The target was a PWHR motif protein from Geotalea, related to methylated DNA–protein cysteine S-methyltransferase.

Target sequence: MKSPNNYSHIYSIVACIPNGRVATYGQIARLAGIPGGARLVGYALSVLADRSIPWHRVVNARGEISPRSGSVTAGDVQRLRLEEEGVQFDRQGRIVLSRYQWRQQHGARQIA

Starting minibinder sequence: QPRLSRAERRARERFMEREIRRRGNPEALELFQYAKEHPEDAAADDEEGVEAGELTDAEFQFLLAILAQ

A model of the two together, with the target as the first chain:
């Protein structure tokens, strides 16, 4: 049974991120109509039950994935999945957002 | 929309924490704690002037909505 707290809109936007592209938490928040809600997006993904949603394509504003701790963690899975999609990490473990960030088509939903 | 002062932002955060604890809402508590534990993942992306660990307007309103359920 779904929670009434509207995470489904966030998940539907994340589901639209193309293979081989990434989006930032803040970008998803703006598309969801909640500018300033990047950590709401992060929380929604942390409690995500439907693993078919491409949570691995969401990264922070520096192009970084979750800090590594405890090794084979969600961060390790995230990097591997992105590399399988052709996303390259630089020597600092960052993704070059100008190259990989999802660009919505013109007329994308308005972000307040 | 006038910007809240730093003192005002801190006061509403203390208010939110008290309300979450008074109501005993586990989802609101988890979200509140998550925001505090991930200050740099979100604040750097969009909000000028918001310090790490402070609730944004969107977070505050979302928590209020959870508590109103």

Every structure and binding outcome here is a computed prediction, not a measurement.

## Candidate 1: E27Y, P39E

Modeling suggested that, upon the mutations E27Y and P39E, the binder lost affinity for the target. Binder E27, in helix 2, had hydrogen-bonded to target Y7. The tyrosine instead bonded to the backbone of target M1 and K2 and lay against them and P4. Chain ends are often mobile, so this may have been a poor trade. Binder position 39 only grazed the target either way. The starting design remained the reference, the best design so far.

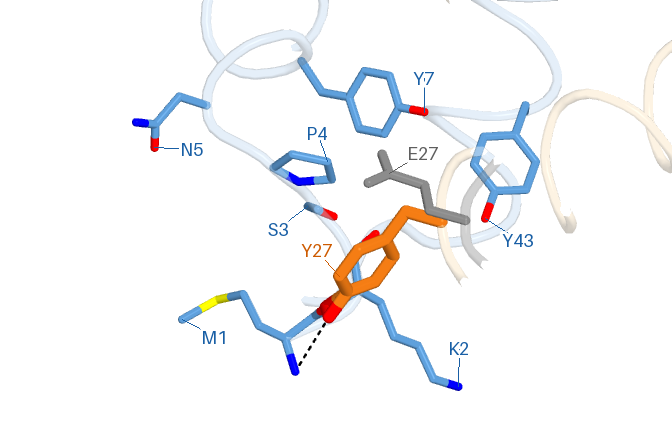
E27Y near target M1, K2, P4 and Y7, with the old side chain gray, the new one orange and target residues blue. Here and below, any dashes link polar atoms that lie close in one sampled model; the discussion ignores those that don't recur across predictions.

## Candidate 2: D41Y, D45N, F62L

With D41Y, D45N and F62L, the predicted association deteriorated sharply, and the binder could not be placed reliably. In the reference, binder D45 hydrogen-bonded to the backbone of target G26, binder F62 rested on target Y7 and L40, and binder D41 was peripheral. Removing a charged acceptor or shrinking the aromatic side chain could each have been costly.

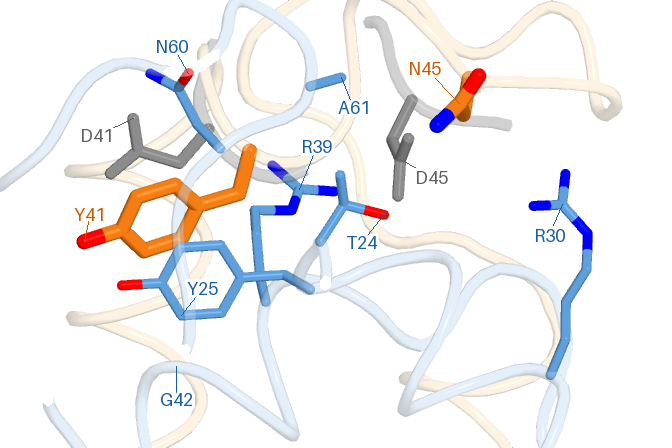
D45N and D41Y with target T24, Y25, R39 and N60.

## Candidate 3: E47D, T56K, Q69D

E47D, T56K and Q69D appeared to impair modeled binding. Binder T56 had nestled against target G36 and hydrogen-bonded to its backbone, whereas lysine found no lasting partner. The binder shifted, and its new D69 bonded to target Y7 while its E27 lost that bond. Binder position 47 stayed out of steady contact. The new bond probably did not repay the losses.

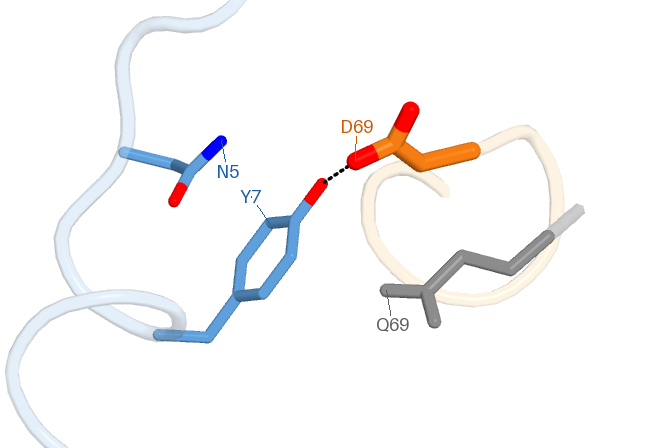
Q69D with target N5 and Y7, the old binder overlaid on the new pose.

## Candidate 4: L55A, A58E

There was reason to expect that L55A and A58E made binding much weaker. No dependable bound arrangement emerged. Binder L55 had only brushed target R39, but binder A58, in helix 4, sat directly against target G36. A long, charged glutamate may not have fitted so close to the target's backbone.

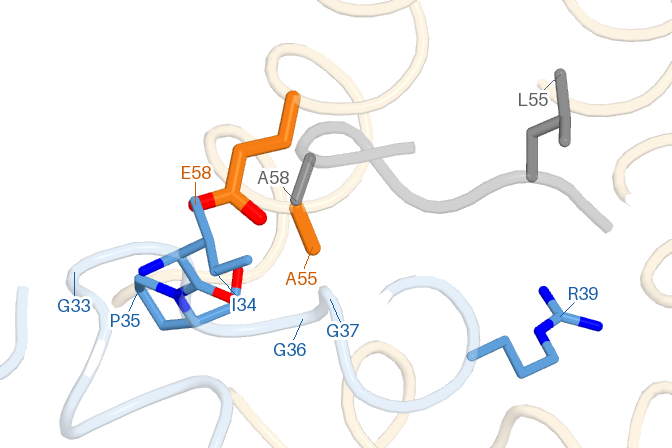
A58E and L55A with target G36 and R39, the variant overlaid on the earlier pose.

## Candidate 5: E27H, L31M

The predicted outcome of E27H and L31M was a greatly destabilized complex. The binder docked differently: H27 lay against target T73 and A74 instead of bonding to target Y7, and binder position 31 moved from target L40 and Y43 to target L45 and S46. One or both original residues may have helped keep helix 2 in register.

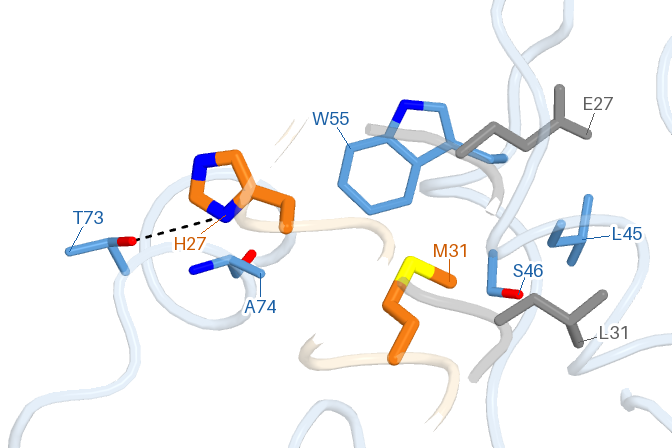
E27H and L31M with target L45, S46, T73 and A74, the old binder overlaid on the new pose.

## Candidate 6: E30F, A42W, Q69Y

Modeling suggested that, upon E30F, A42W and Q69Y, the binder lost much of its affinity, and its placement became uncertain. Binder E30 had hydrogen-bonded to target Y43, a bond that a phenylalanine side chain cannot make. Binder A42 had touched target R39, where tryptophan may have been too bulky. Binder Q69 had made little contact.

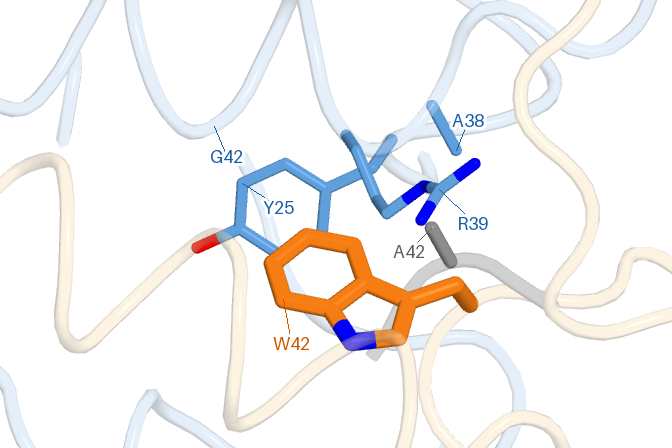
A42W with target Y25, A38, R39 and G42.

## Candidate 7: L31I, A35F, A65S

With L31I, A35F and A65S, the computed association seemed to deteriorate severely, leaving no trustworthy pose. Binder L31 had leaned on target L40 and Y43, while binder A65 had no regular partner. Binder A35 had been close enough to target R39 to bond to it through the binder's backbone, and a rigid ring there might have obstructed that approach.

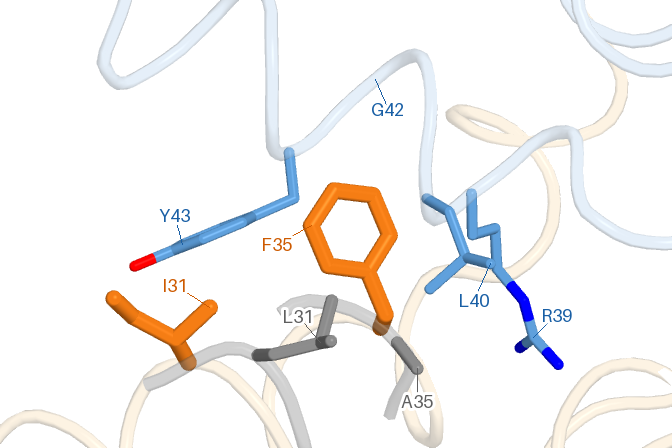
A35F and L31I with target R39, L40 and Y43, the variant overlaid on the earlier pose.

## Candidate 8: E27S, Y34N, E54W

E27S, Y34N and E54W appeared to impair predicted binding greatly, and no clear docking was found. All three original residues had made hydrogen bonds: E27 to target Y7, Y34 to the backbone of target G42, and E54, through its own backbone, to target R39. Serine and asparagine were probably too short to stand in, and asparagine lacked the ring that had covered target G42 and Y43.

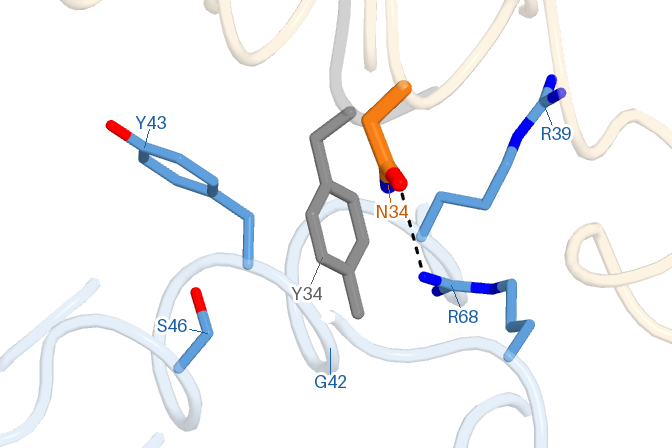
Y34N with target R39, G42, Y43 and S46.

## Candidate 9: L31A, Y34T, A58V

There was reason to expect that L31A, Y34T and A58V made binding far weaker. Again the model could not settle on a pose. Binder L31 and Y34 had both pressed against target Y43, so shortening them likely stripped away a shared nonpolar patch. Valine at binder position 58 may also have crowded target G36.

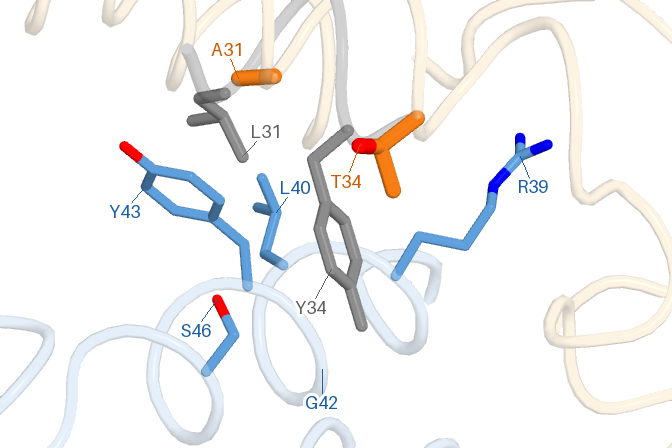
Y34T and L31A with target L40, G42 and Y43.

## Candidate 10: A44D, V50L

The predicted outcome of A44D and V50L was a more stable complex. Binder A44, in helix 3, had scarcely reached target A61. Aspartate hydrogen-bonded to the backbone of target G26 and A61 and fitted against target N60 and A61. A carboxylate is a good partner for exposed backbone NH groups, and binder L50 only skimmed target R39, so A44D seemed the likelier contributor, though it was not tested alone. Both mutations were carried into the new reference.

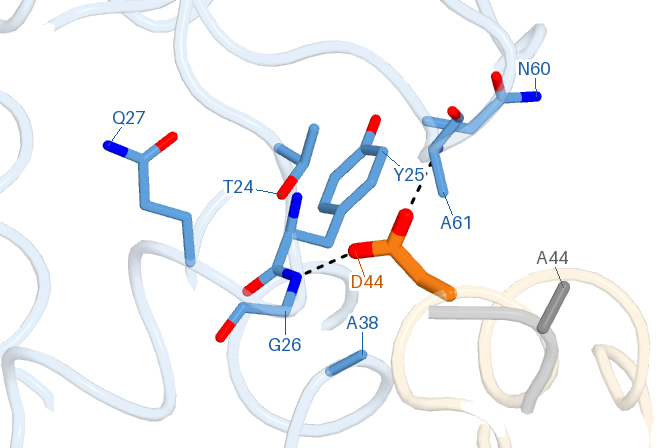
A44D with target Y25, G26, N60 and A61.

## Candidate 11: A35R, D41T, F62L

Modeling suggested that, upon A35R, D41T and F62L, the binder lost a great deal of affinity. Binder F62 had spanned target N6, Y7 and L40 in the new reference, but leucine reached only L40. Binder R35 kept the backbone bond to target R39, although neighboring positive charges may have been unfavorable. Binder T41 added contact with target Y25, while binder D44 lost its bond to target A61. Candidate 10 remained the reference.

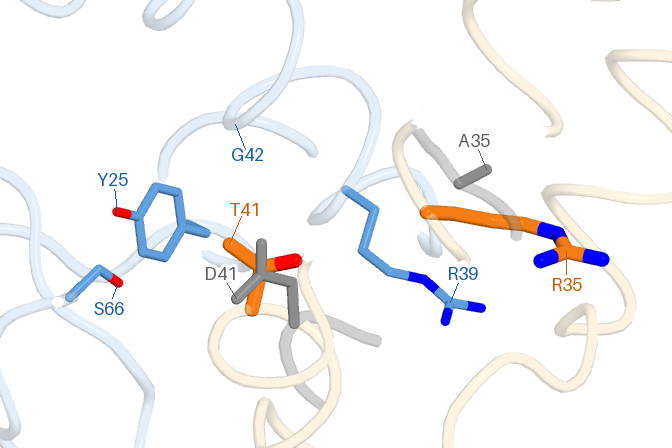
D41T and A35R with target Y25 and R39.

## Candidate 12: L31I, A35L, D41L

With L31I, A35L and D41L, the modeled association seemed to improve. Binder L35 kept both the backbone bond and the packing with target R39. Binder position 41 moved from target R39 to target Y25, whose ring plausibly suited a nonpolar neighbor. There were losses too: binder I31 touched target Y43 but not L40, and binder E59 stopped packing against target R39.

All three mutations entered the reference. L31I had also been in candidate 7, so its tolerance here pointed suspicion toward that candidate's other mutations.

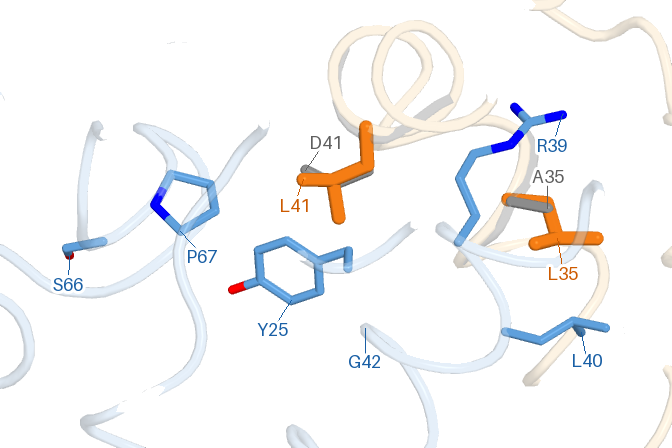
D41L and A35L with target Y25, R39 and L40.

## Candidate 13: A42R, E47T, E54D

A42R, E47T and E54D appeared to have essentially no effect on predicted binding, and none was kept. Binder D54 preserved the bond to target R39, understandably, since it came from the binder's backbone. Binder position 47 had little contact to lose. Binder R42 brought a positive charge near target R39, and the contacts did not explain why this carried no evident cost.

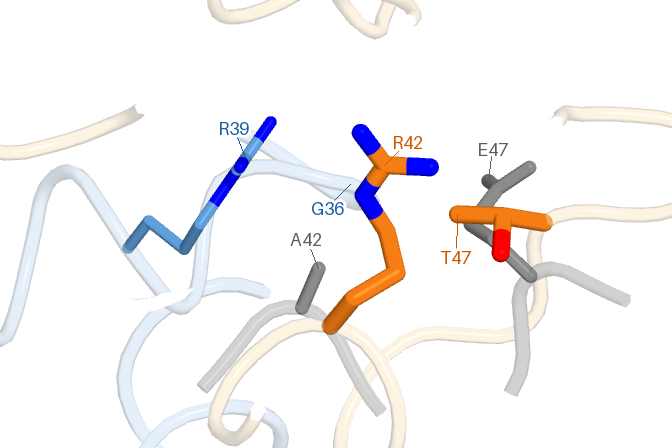
A42R and E47T with target G36 and R39.

## Candidate 14: K36E, H38S, L55W

There was reason to expect that K36E, H38S and L55W made binding weaker. All three original residues had been at the fringe of target R39. Afterward, binder E36 had no steady contact, W55 stayed marginal, and S38 and Y34 settled against that arginine. Binder D44 lost its packing with target Y25, but these small changes offered no clear explanation. Candidate 12 remained the reference.

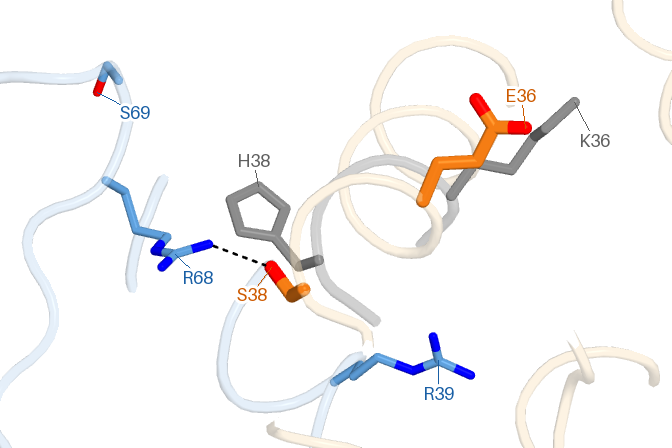
H38S and K36E with target R39, R68 and S69.

## Candidate 15: E13R, L35I, A65S

The predicted outcome of E13R, L35I and A65S was a stabilized complex. Binder I35 engaged target R39 just as leucine had, and binder positions 13 and 65 made no persistent contact before or after. Binder D44 regained a hydrogen bond to the backbone of target G26, absent in candidate 12, while giving up packing with target Y25. A subtle reseating may have helped, but no single mutation could be credited. This candidate became the reference.

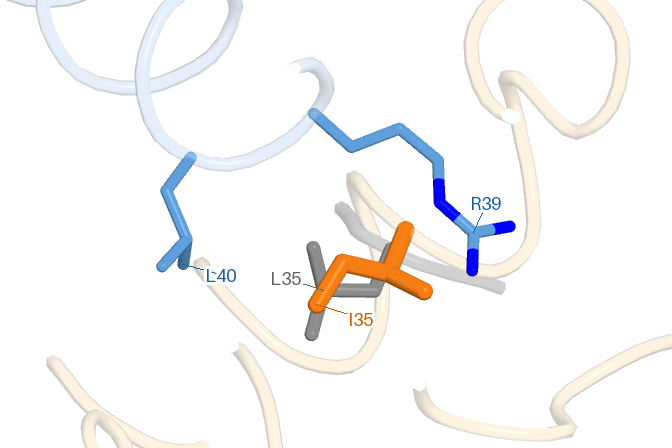
L35I with target R39 and L40.

## Candidate 16: I35F, L41E, D44A

Modeling suggested that, upon I35F, L41E and D44A, the binder suffered a large loss of affinity, with no credible pose remaining. Binder D44 had bonded to the backbone of target Y25, G26 and A61, which alanine's methyl group cannot do. Glutamate put a charge where binder L41 had lain against target Y25 and R39. As in candidate 7, phenylalanine at binder position 35 accompanied the loss of a pose, consistent with a poor fit beside target R39.

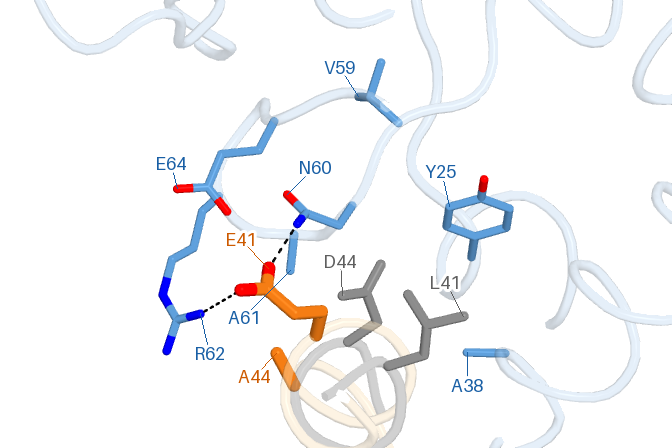
D44A and L41E with target Y25, N60 and A61.

## What the predictions favor

Candidate 15 was the best design overall and was predicted to bind far better than the start. It carried E13R, L31I, A35I, D41L, A44D, V50L and A65S.

Final sequence: QPRLSRAERRARRRFMEREIRRRGNPEALEIFQYIKEHPELAADDDEEGLEAGELTDAEFQFLLSILAQ

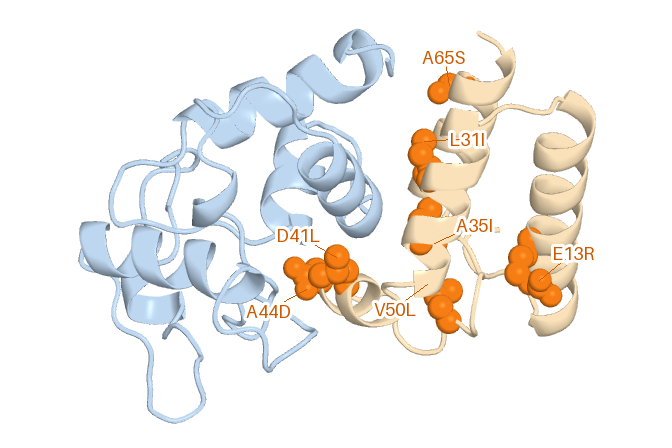
The final complex, with the target pale blue, the binder pale orange and side chains that differ from the start as orange spheres.

The final interface was modeled with confidence and centered on target R39. Binder Y34, I35 and L41 lay against it, the backbones of binder I35 and E54 hydrogen-bonded to it, and binder E59 formed a salt bridge with it. The predictions favor leucine or isoleucine at binder position 35, and leucine at 41, which also met target Y25.

Along the target's exposed backbone, they favor short polar side chains: binder D44 for target Y25, G26 and A61, binder D45 for target A38, and binder T56 for target G36, with a small alanine at binder position 58.

Around the target's Y7 and Y43, they favor glutamate hydrogen bonds paired with nonpolar packing. Binder E27 and F62 served Y7, while binder E30, I31 and Y34 served Y43.

Because the mutations came in groups, each warning is an inference. The predictions argue against shrinking the binder's aromatics at 34 and 62, removing its carboxylates at 27, 30, 44 and 45, placing phenylalanine or arginine at 35, and enlarging the small residues at 56 and 58.